# Fitting a helical minibinder to a response regulator receiver protein

How do you cover a small hydrophobic patch when acidic and basic side chains crowd its edges? That is the problem at this site on a response regulator receiver protein from Candidatus Accumulibacter: a binder has to bury nonpolar surface while leaving nearby charges either paired or in water. All structures and binding effects here are computed, so experiments might show something different.

Target sequence: MSILIVDDSAVVRAMLREMLARIEGAEVVGEFETPAAAIARIRSNPPDIVLLDIQLVNGSGLEVLRAVSAEQPSVKVLVFTNFAEDVYRKRCLEAGAYAFYDKKSDLHALRQTLSGLAIRAPDSPDGRHAYGPGA

Starting minibinder, 87 residues: SREERRYLASLPPDIRRRSRRMLRIALAAAREQAAAVAASDDPDANSPAGRRRAIRKLRRDVLEVMEFFGVPPDPDGPMMDLVLADV

Modelled complex:
Amino acid sequence: MSILIVDDSAVVRAMLREMLARIEGAEVVGEFETPAAAIARIRSNPPDIVLLDIQLVNGSGLEVLRAVSAEQPSVKVLVFTNFAEDVYRKRCLEAGAYAFYDKKSDLHALRQTLSGLAIRAPDSPDGRHAYGPGA
Amino acid sequence: SREERRYLASLPPDIRRRSRRMLRIALAAAREQAAAVAASDDPDANSPAGRRRAIRKLRRDVLEVMEFFGVPPDPDGPMMDLVLADV
Repeated sequence: MSILIVDDSAVVRAMLREMLARIEGAEVVGEFETPAAAIARIRSNPPDIVLLDIQLVNGSGLEVLRAVSAEQPSVKVLVFTNFAEDVYRKRCLEAGAYAFYDKKSDLHALRQTLSGLAIRAPDSPDGRHAYGPGA
Repeated sequence: SREERRYLASLPPDIRRRSRRMLRIALAAAREQAAAVAASDDPDANSPAGRRRAIRKLRRDVLEVMEFFGVPPDPDGPMMDLVLADV
């Protein structure tokens, strides 16, 4: 399960990397701080999941969400942001976000969702498996 | 480091584990940011002004993550001093 992080905080990205390293089958395939760089990477090689902060210094993360929803609808965009007011939550979900998480309160819920997505192919005998043909 | 261990040992046991994890994350991020600035081809990012902007951003980001872990945000506290010691 490939994951791309879009967040302009080095500390948040380090926290997310540590959390994801503990989820079997999760792999971080890129990290970006701007909408333009993230969109370009997603277009060239779409990940399974995008972890997206809509509060970005050099633009709006809504640009990423809208581009992905229009061009790569199989990509799951999980919003993780301090901009968690109801108006932004509603806008993100209407724009096609898979889920919306408040950075202040929802880190555990985010982890649970990612863990569930990583184990959704239960054809492994012991309930764990490597994704990809030669991992 | 010896200073990091001294700081953690000074904390009440009920918050020590959260503070150790928070400190590890913040130190890793600070090292990563310093390496990225040093490796940047952008002359503005490598300037004294650019480095000061990076430090201000790191301080702000550390305060944000302190809230995530339920550590009271203290912009001038010992954890912040440890994170910023080598940047």

The binder uses helices 2 and 3. Its Ile25, Ala29, Val65, Phe68 and Phe69 cover a helical target surface formed by Ala10, Val11, Ala14 and Met15. Around them, binder Arg21 and Arg24 pair with target Glu18, binder Glu32 with target Arg17, and binder Lys57 with target Asp8. Each trial is compared with the current lead, initially this starting design.

## Trial 1: Ala29Ile

Ala29Ile, in helix 2, is expected to hurt. The alanine's methyl group rests against target Ala10 and Val11, and a branched side chain plausibly needs more room than they leave. The variant cannot be placed reliably on the target, so crowding is only an inference. Ala29 stays.

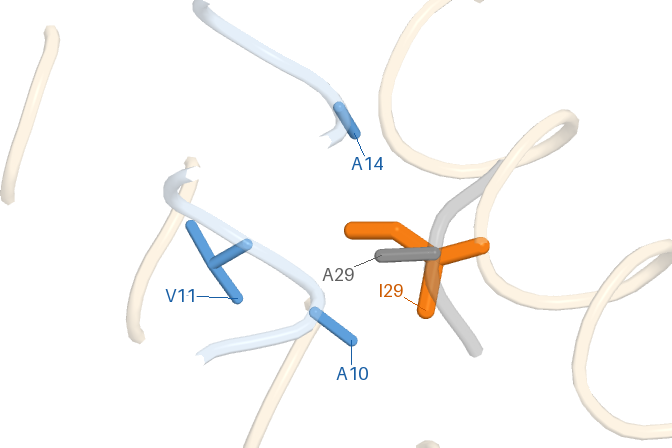
Ala29Ile beside target Ala10, Val11 and Ala14, with the old side chain in gray, the new one in orange and target residues in blue. Dashes in these pictures mark polar contacts in a single prediction; only those that persist from model to model count as bonds in the text.

## Trial 2: Phe68Trp

With Phe68Trp in helix 3, the design is expected to be a stronger binder and becomes the current lead. Phenylalanine lies against target Met15, Lys103 and Lys104. Tryptophan keeps Met15 and Lys103 and exchanges Lys104 for Phe80 and Leu107. Reaching these hydrophobic residues may explain the gain, even though binder Lys57 loses its packing against target Asp8.

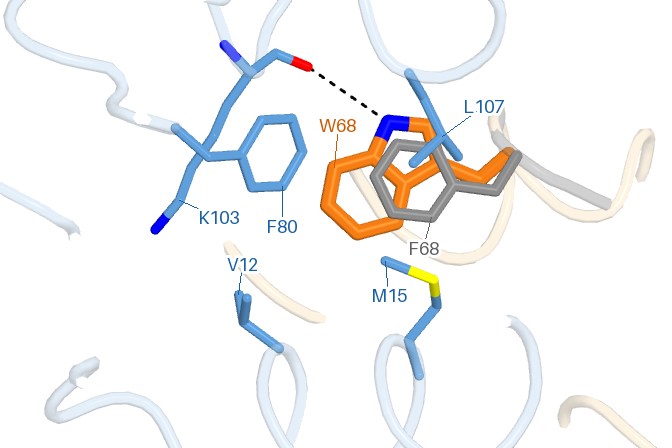
Phe68Trp, with the old binder laid onto the new pose, near target Val12, Met15, Phe80, Lys103 and Leu107.

## Trial 3: Glu64Arg

Glu64Arg is predicted to leave binding about the same and is not kept. In the current lead, this helix 3 glutamate only grazes target Asn82, Lys103 and Lys104. Arginine settles against Lys104, while binder Arg21 loses packing with target Glu18. Tolerance of a charge reversal suggests that the acid contributes little.

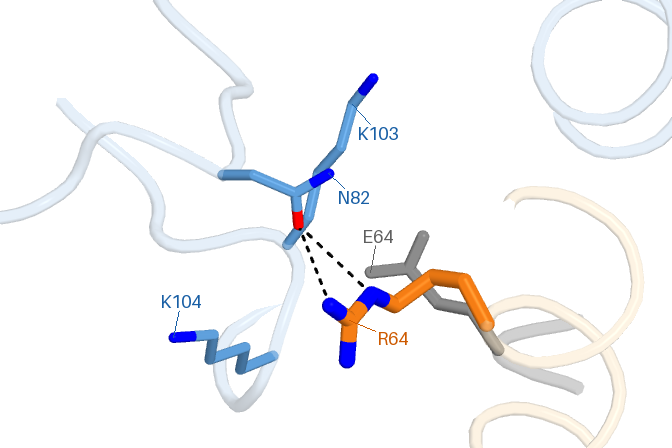
Glu64Arg next to target Asn82, Lys103 and Lys104.

## Trial 4: Glu64His

Glu64His brings neither a predicted gain nor a loss, so Glu64 remains. Histidine also leans on target Lys104. Binder Lys57, Leu58 and Asp61 pick up packing with target Asp8, Val11 and Val12, respectively, while binder Arg21 again loses it with Glu18. Added contacts do not necessarily make a better design.

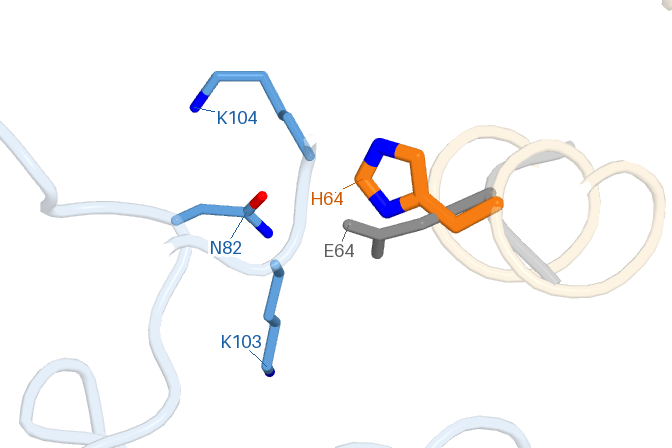
Glu64His with target Asn82, Lys103 and Lys104.

## Trial 5: Lys57Gln

Lys57Gln is predicted to destabilize the complex severely and is dropped. In the current lead, this helix 3 lysine sits against target Ser9, next to the Asp8 it pairs with in the starting design. Glutamine is shorter and uncharged, so it may serve that loop poorly, but there is no dependable model of the bound variant to confirm this.

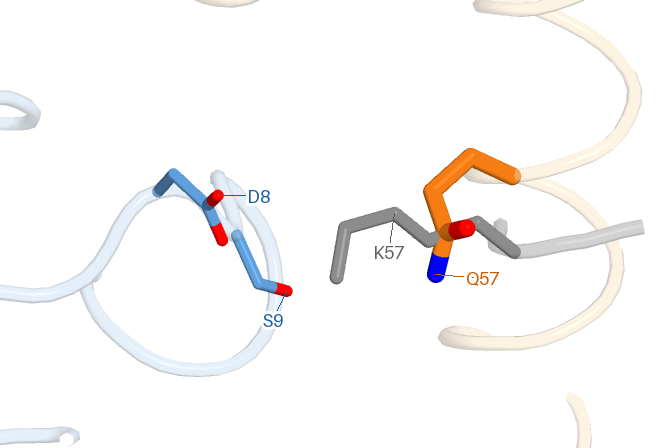
Lys57Gln near target Asp8 and Ser9.

## Trial 6: Glu32Tyr

Predicted binding holds about steady with Glu32Tyr, and the current lead is unchanged. The helix 2 glutamate contacts target Ala10 and forms a salt bridge with Arg13, whereas tyrosine merely brushes Ala10, Arg13 and Glu33. The bridge appears dispensable, perhaps because water competes well for charges at the rim of an interface.

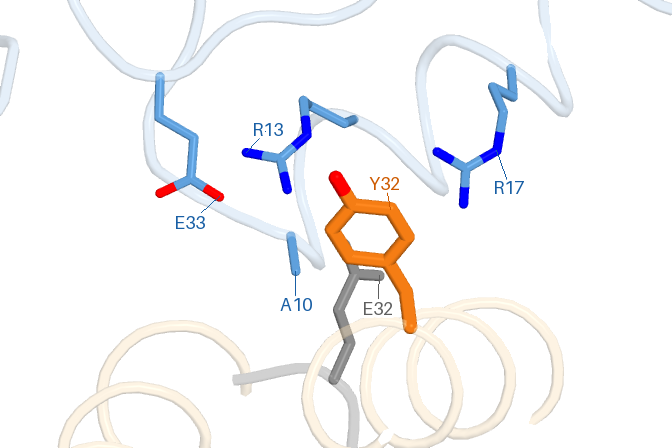
Glu32Tyr among target Ala10, Arg13, Arg17 and Glu33.

## Trial 7: Trp68Met

Trp68Met is expected to help, and it is carried forward. Methionine retains the tryptophan's contacts with target Met15, Phe80 and Lys103 but gives up Leu107. Binder Glu64 gains a salt bridge to target Lys103 and binder Val65 reaches target Val12, although binder Asp61 loses its hydrogen bond to Ser9. Since tryptophan beats phenylalanine and methionine beats tryptophan, size alone is no guide. A flexible nonpolar chain may let helix 3 seat more comfortably.

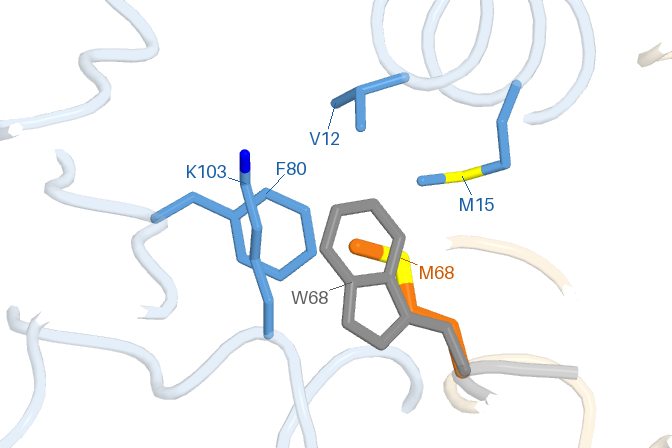
Trp68Met, with the old binder superposed on the new pose, near target Val12, Met15, Phe80 and Lys103.

## Trial 8: Leu58Trp

Leu58Trp, in helix 3, is expected to make little difference and is set aside. Leucine hardly reaches target Val11, and the larger indole makes fuller contact with it. Meanwhile, binder Ala29 loses packing with target Ala10 and binder Asp61 with Val11, so the extra bulk seems only to redistribute contact.

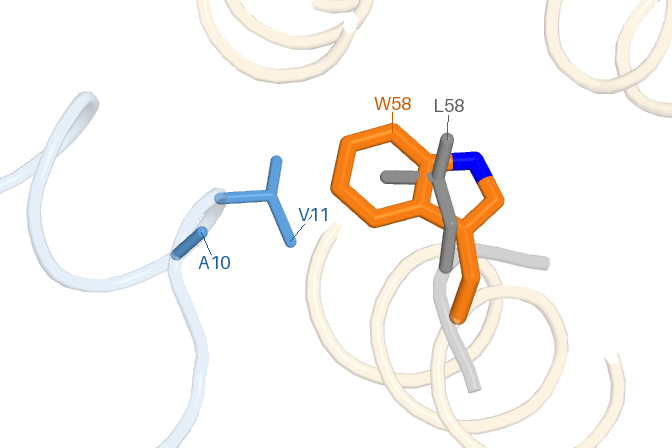
Leu58Trp beside target Ala10 and Val11.

## Trial 9: Glu67Gln

Glu67Gln comes out neutral in the predictions, so the glutamate stays. This helix 3 side chain skims target Lys104, and glutamine makes similarly faint contact with Lys104 and Asn82. With no salt bridge to break, replacing the acid with an amide probably has little to disturb.

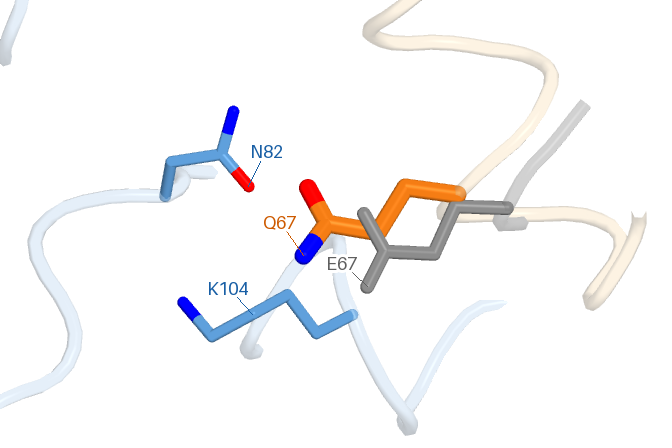
Glu67Gln near target Asn82 and Lys104.

## Trial 10: Lys57Glu

The Lys57Glu variant is expected to be a weaker binder and is not retained. Lysine donates a hydrogen bond to the backbone of target Asp8, while glutamate finds no lasting partner. Contacts gained elsewhere, including the hydrogen bond from binder Asp61 to target Ser9, apparently do not compensate. Both replacements suggest that lysine suits this loop, but charge alone cannot explain why neutral glutamine costs more, albeit in an earlier lead.

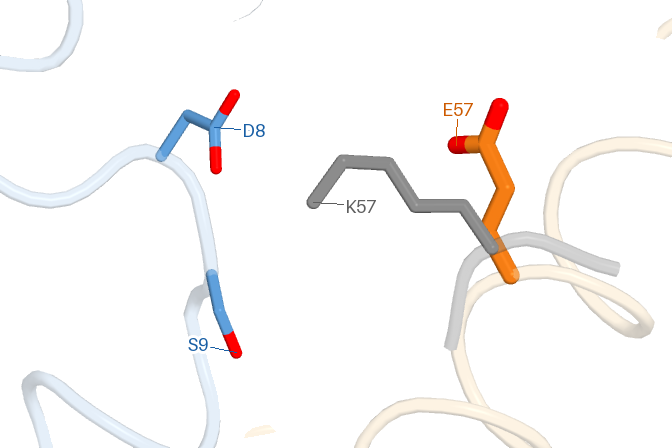
Lys57Glu with target Asp8 and Ser9.

## Trial 11: Phe69Val

Phe69Val is predicted to stabilize the complex and joins the current lead. The helix 3 phenylalanine presses on target Met15, which valine scarcely reaches. Binder Met22 and Ala26 now meet Met15 instead, and binder Arg21 contacts target Arg22. In exchange, binder Ile25 loses Met15, and binder Ala29 loses Ala10 and Val11. Removing the ring may allow helix 2 to settle differently around Met15, which would make the benefit indirect.

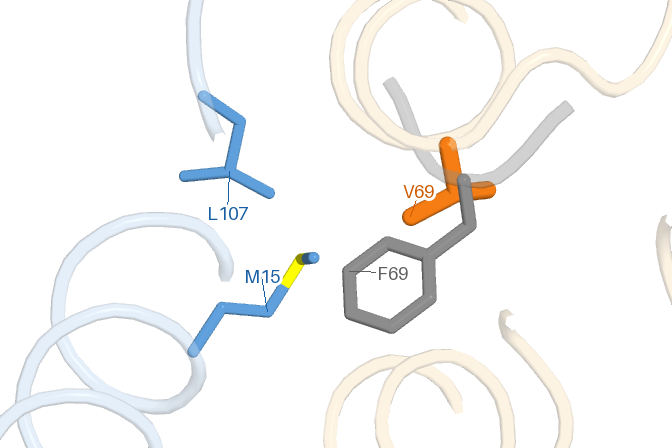
Phe69Val beside target Met15 and Leu107.

## Trial 12: Met22Gln

No real change in binding is predicted for Met22Gln, and Met22 is kept. From helix 2, methionine touches target Met15 and Glu18, while glutamine holds on to Met15 alone. A polar side chain of similar length does about as well, which suggests that this position is not a major hydrophobic anchor.

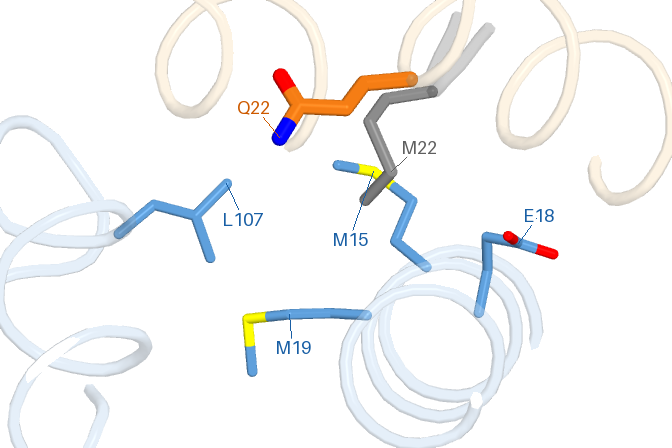
Met22Gln among target Met15, Glu18, Met19 and Leu107.

## Trial 13: Asp86Val

Asp86Val gives a predicted gain and is carried forward. Neither side chain at this helix 4 position makes sustained contact with the target. Elsewhere, binder Arg24 gains a salt bridge to target Glu18, while also nearing the like charge of Arg22, and binder Ile25 takes over from Met22 and Ala26 against target Met15. An effect on the binder's own shape or net charge is possible, but the contacts do not establish a cause.

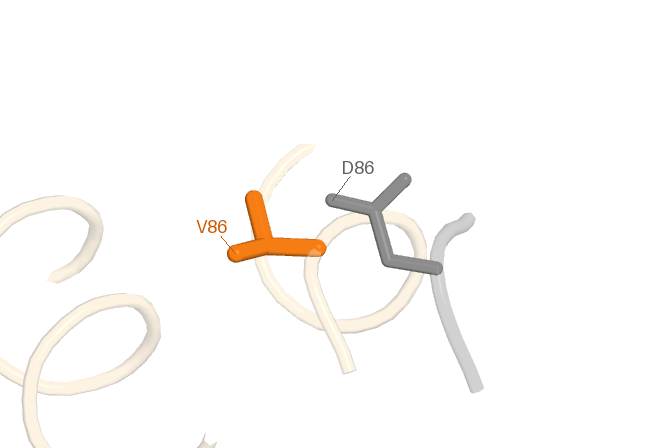
Asp86Val, with the old binder laid onto the new pose and no target residue close enough to draw.

## Trial 14: Gly50Ala

Gly50Ala is expected neither to help nor to hurt, and it is left out. Both glycine and alanine stay clear of the target at this point in helix 3. Alanine generally favors helix formation, but any such benefit does not show up in predicted binding.

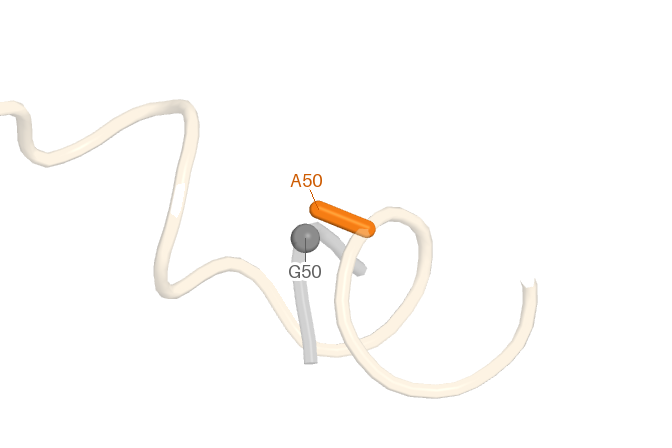
Gly50Ala, with no target residue near enough to be shown.

## Trial 15: Met68Asp

A large predicted loss follows from Met68Asp, so methionine stays. In the current lead it lies along target Lys103, whereas aspartate makes only glancing contact with Met15, Lys103, Lys104 and Leu107. The salt bridge from binder Lys57 to target Asp8 also disappears. Despite the nearby lysines, this spot seems to need nonpolar reach, and a short carboxylate probably sheds water without gaining a good partner.

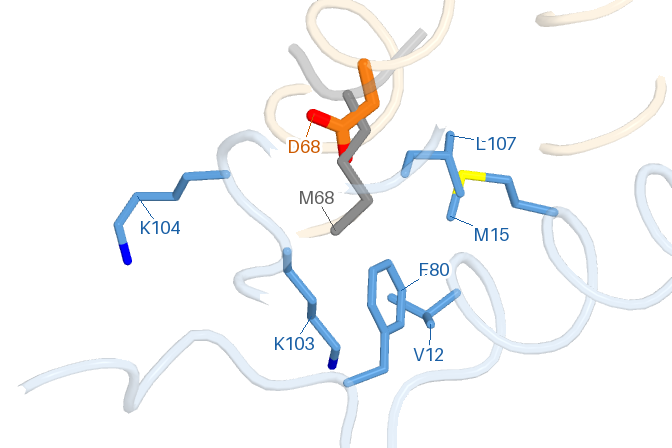
Met68Asp surrounded by target Val12, Met15, Phe80, Lys103, Lys104 and Leu107.

## Trial 16: Ala29Phe

Ala29Phe is expected to make a much weaker binder and is discarded. The ring contacts target Ala10 and Val11 just as alanine does, but the salt bridges from binder Glu32 to target Arg13 and binder Lys57 to target Asp8 are lost. New contacts at binder Glu64 and Met68 do not make up for the change. Together with the isoleucine result, this suggests that bulk here pushes the binder out of position.

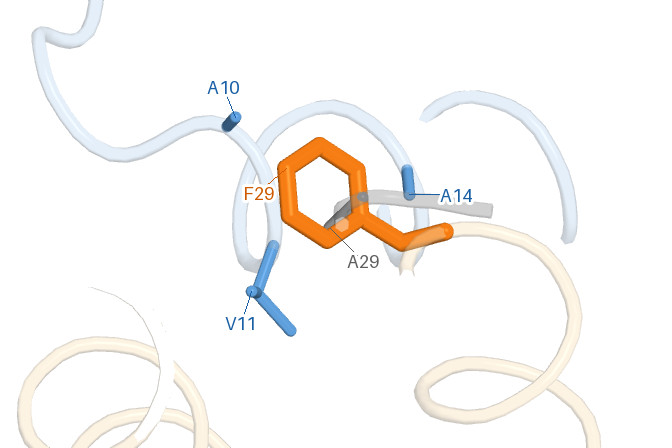
Ala29Phe next to target Ala10, Val11 and Ala14.

## Trial 17: Val65Ile

Val65Ile is predicted to destabilize the complex sharply, and valine is retained. From helix 3, valine nestles against target Val11, Val12 and Met15. Isoleucine loses Val12, which binder Glu64 now touches, and the same Glu32 and Lys57 salt bridges break as in the previous trial. The fit is probably so close that one extra methylene shifts the surrounding interface.

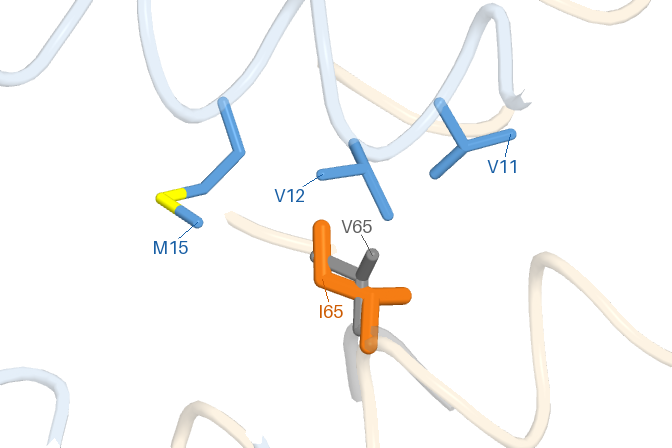
Val65Ile with target Val11, Val12 and Met15.

## Trial 18: Val62Asp

Val62Asp is expected to hurt badly and is not adopted. Both side chains at this helix 3 position rest on target Val11, so the contact pattern alone does not explain the loss. The likely cost is chemical, since a charged group now faces a hydrocarbon surface that cannot replace its hydrogen bonds to water.

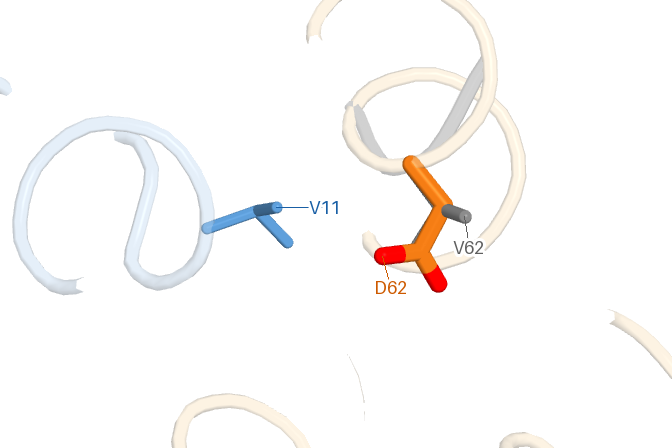
Val62Asp beside target Val11.

## The final design: Phe68Met/Phe69Val/Asp86Val

The best design overall carries Phe68Met/Phe69Val/Asp86Val and is expected to be a far stronger binder than the start, with a confidently predicted interface.

Final sequence: SREERRYLASLPPDIRRRSRRMLRIALAAAREQAAAVAASDDPDANSPAGRRRAIRKLRRDVLEVMEMVGVPPDPDGPMMDLVLAVV

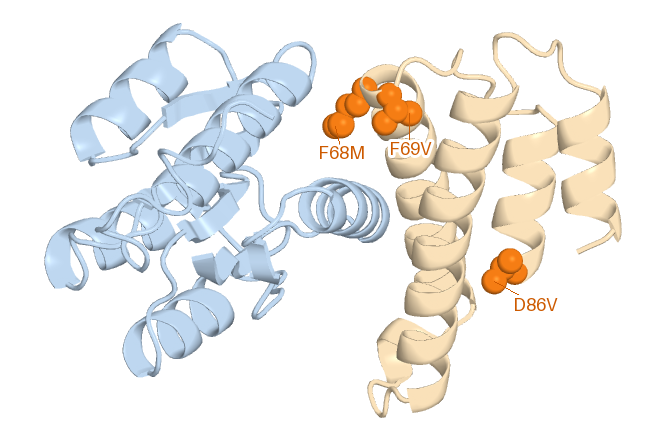
The final complex, with the target in pale blue, the binder in pale orange and side chains that differ from the start as orange spheres.

## What this target wants from a binder

The predictions favor closely fitted nonpolar side chains over target Ala10, Val11, Val12, Ala14 and Met15, supplied by binder Ile25, Ala29, Val62 and Val65. Position 29 does best small, position 62 nonpolar, and position 65 as valine. Methionine is the best residue tried at 68, beside target Lys103. Valine is preferred to phenylalanine at 69 and, away from the interface, to aspartate at 86.

At the polar rim, the clearest preference is for binder Lys57 facing target Asp8. Binder Asp61 hydrogen bonds to target Ser9, and binder Arg21 and Arg24 pair with target Glu18, though no trial mutates these residues. Binder positions 22, 32, 50, 58, 64 and 67 accept the replacements tried without a predicted benefit.

The models favor designs that avoid extra bulk at 29 and 65, keep acids out of 62 and 68, and leave the lysine at 57 in place.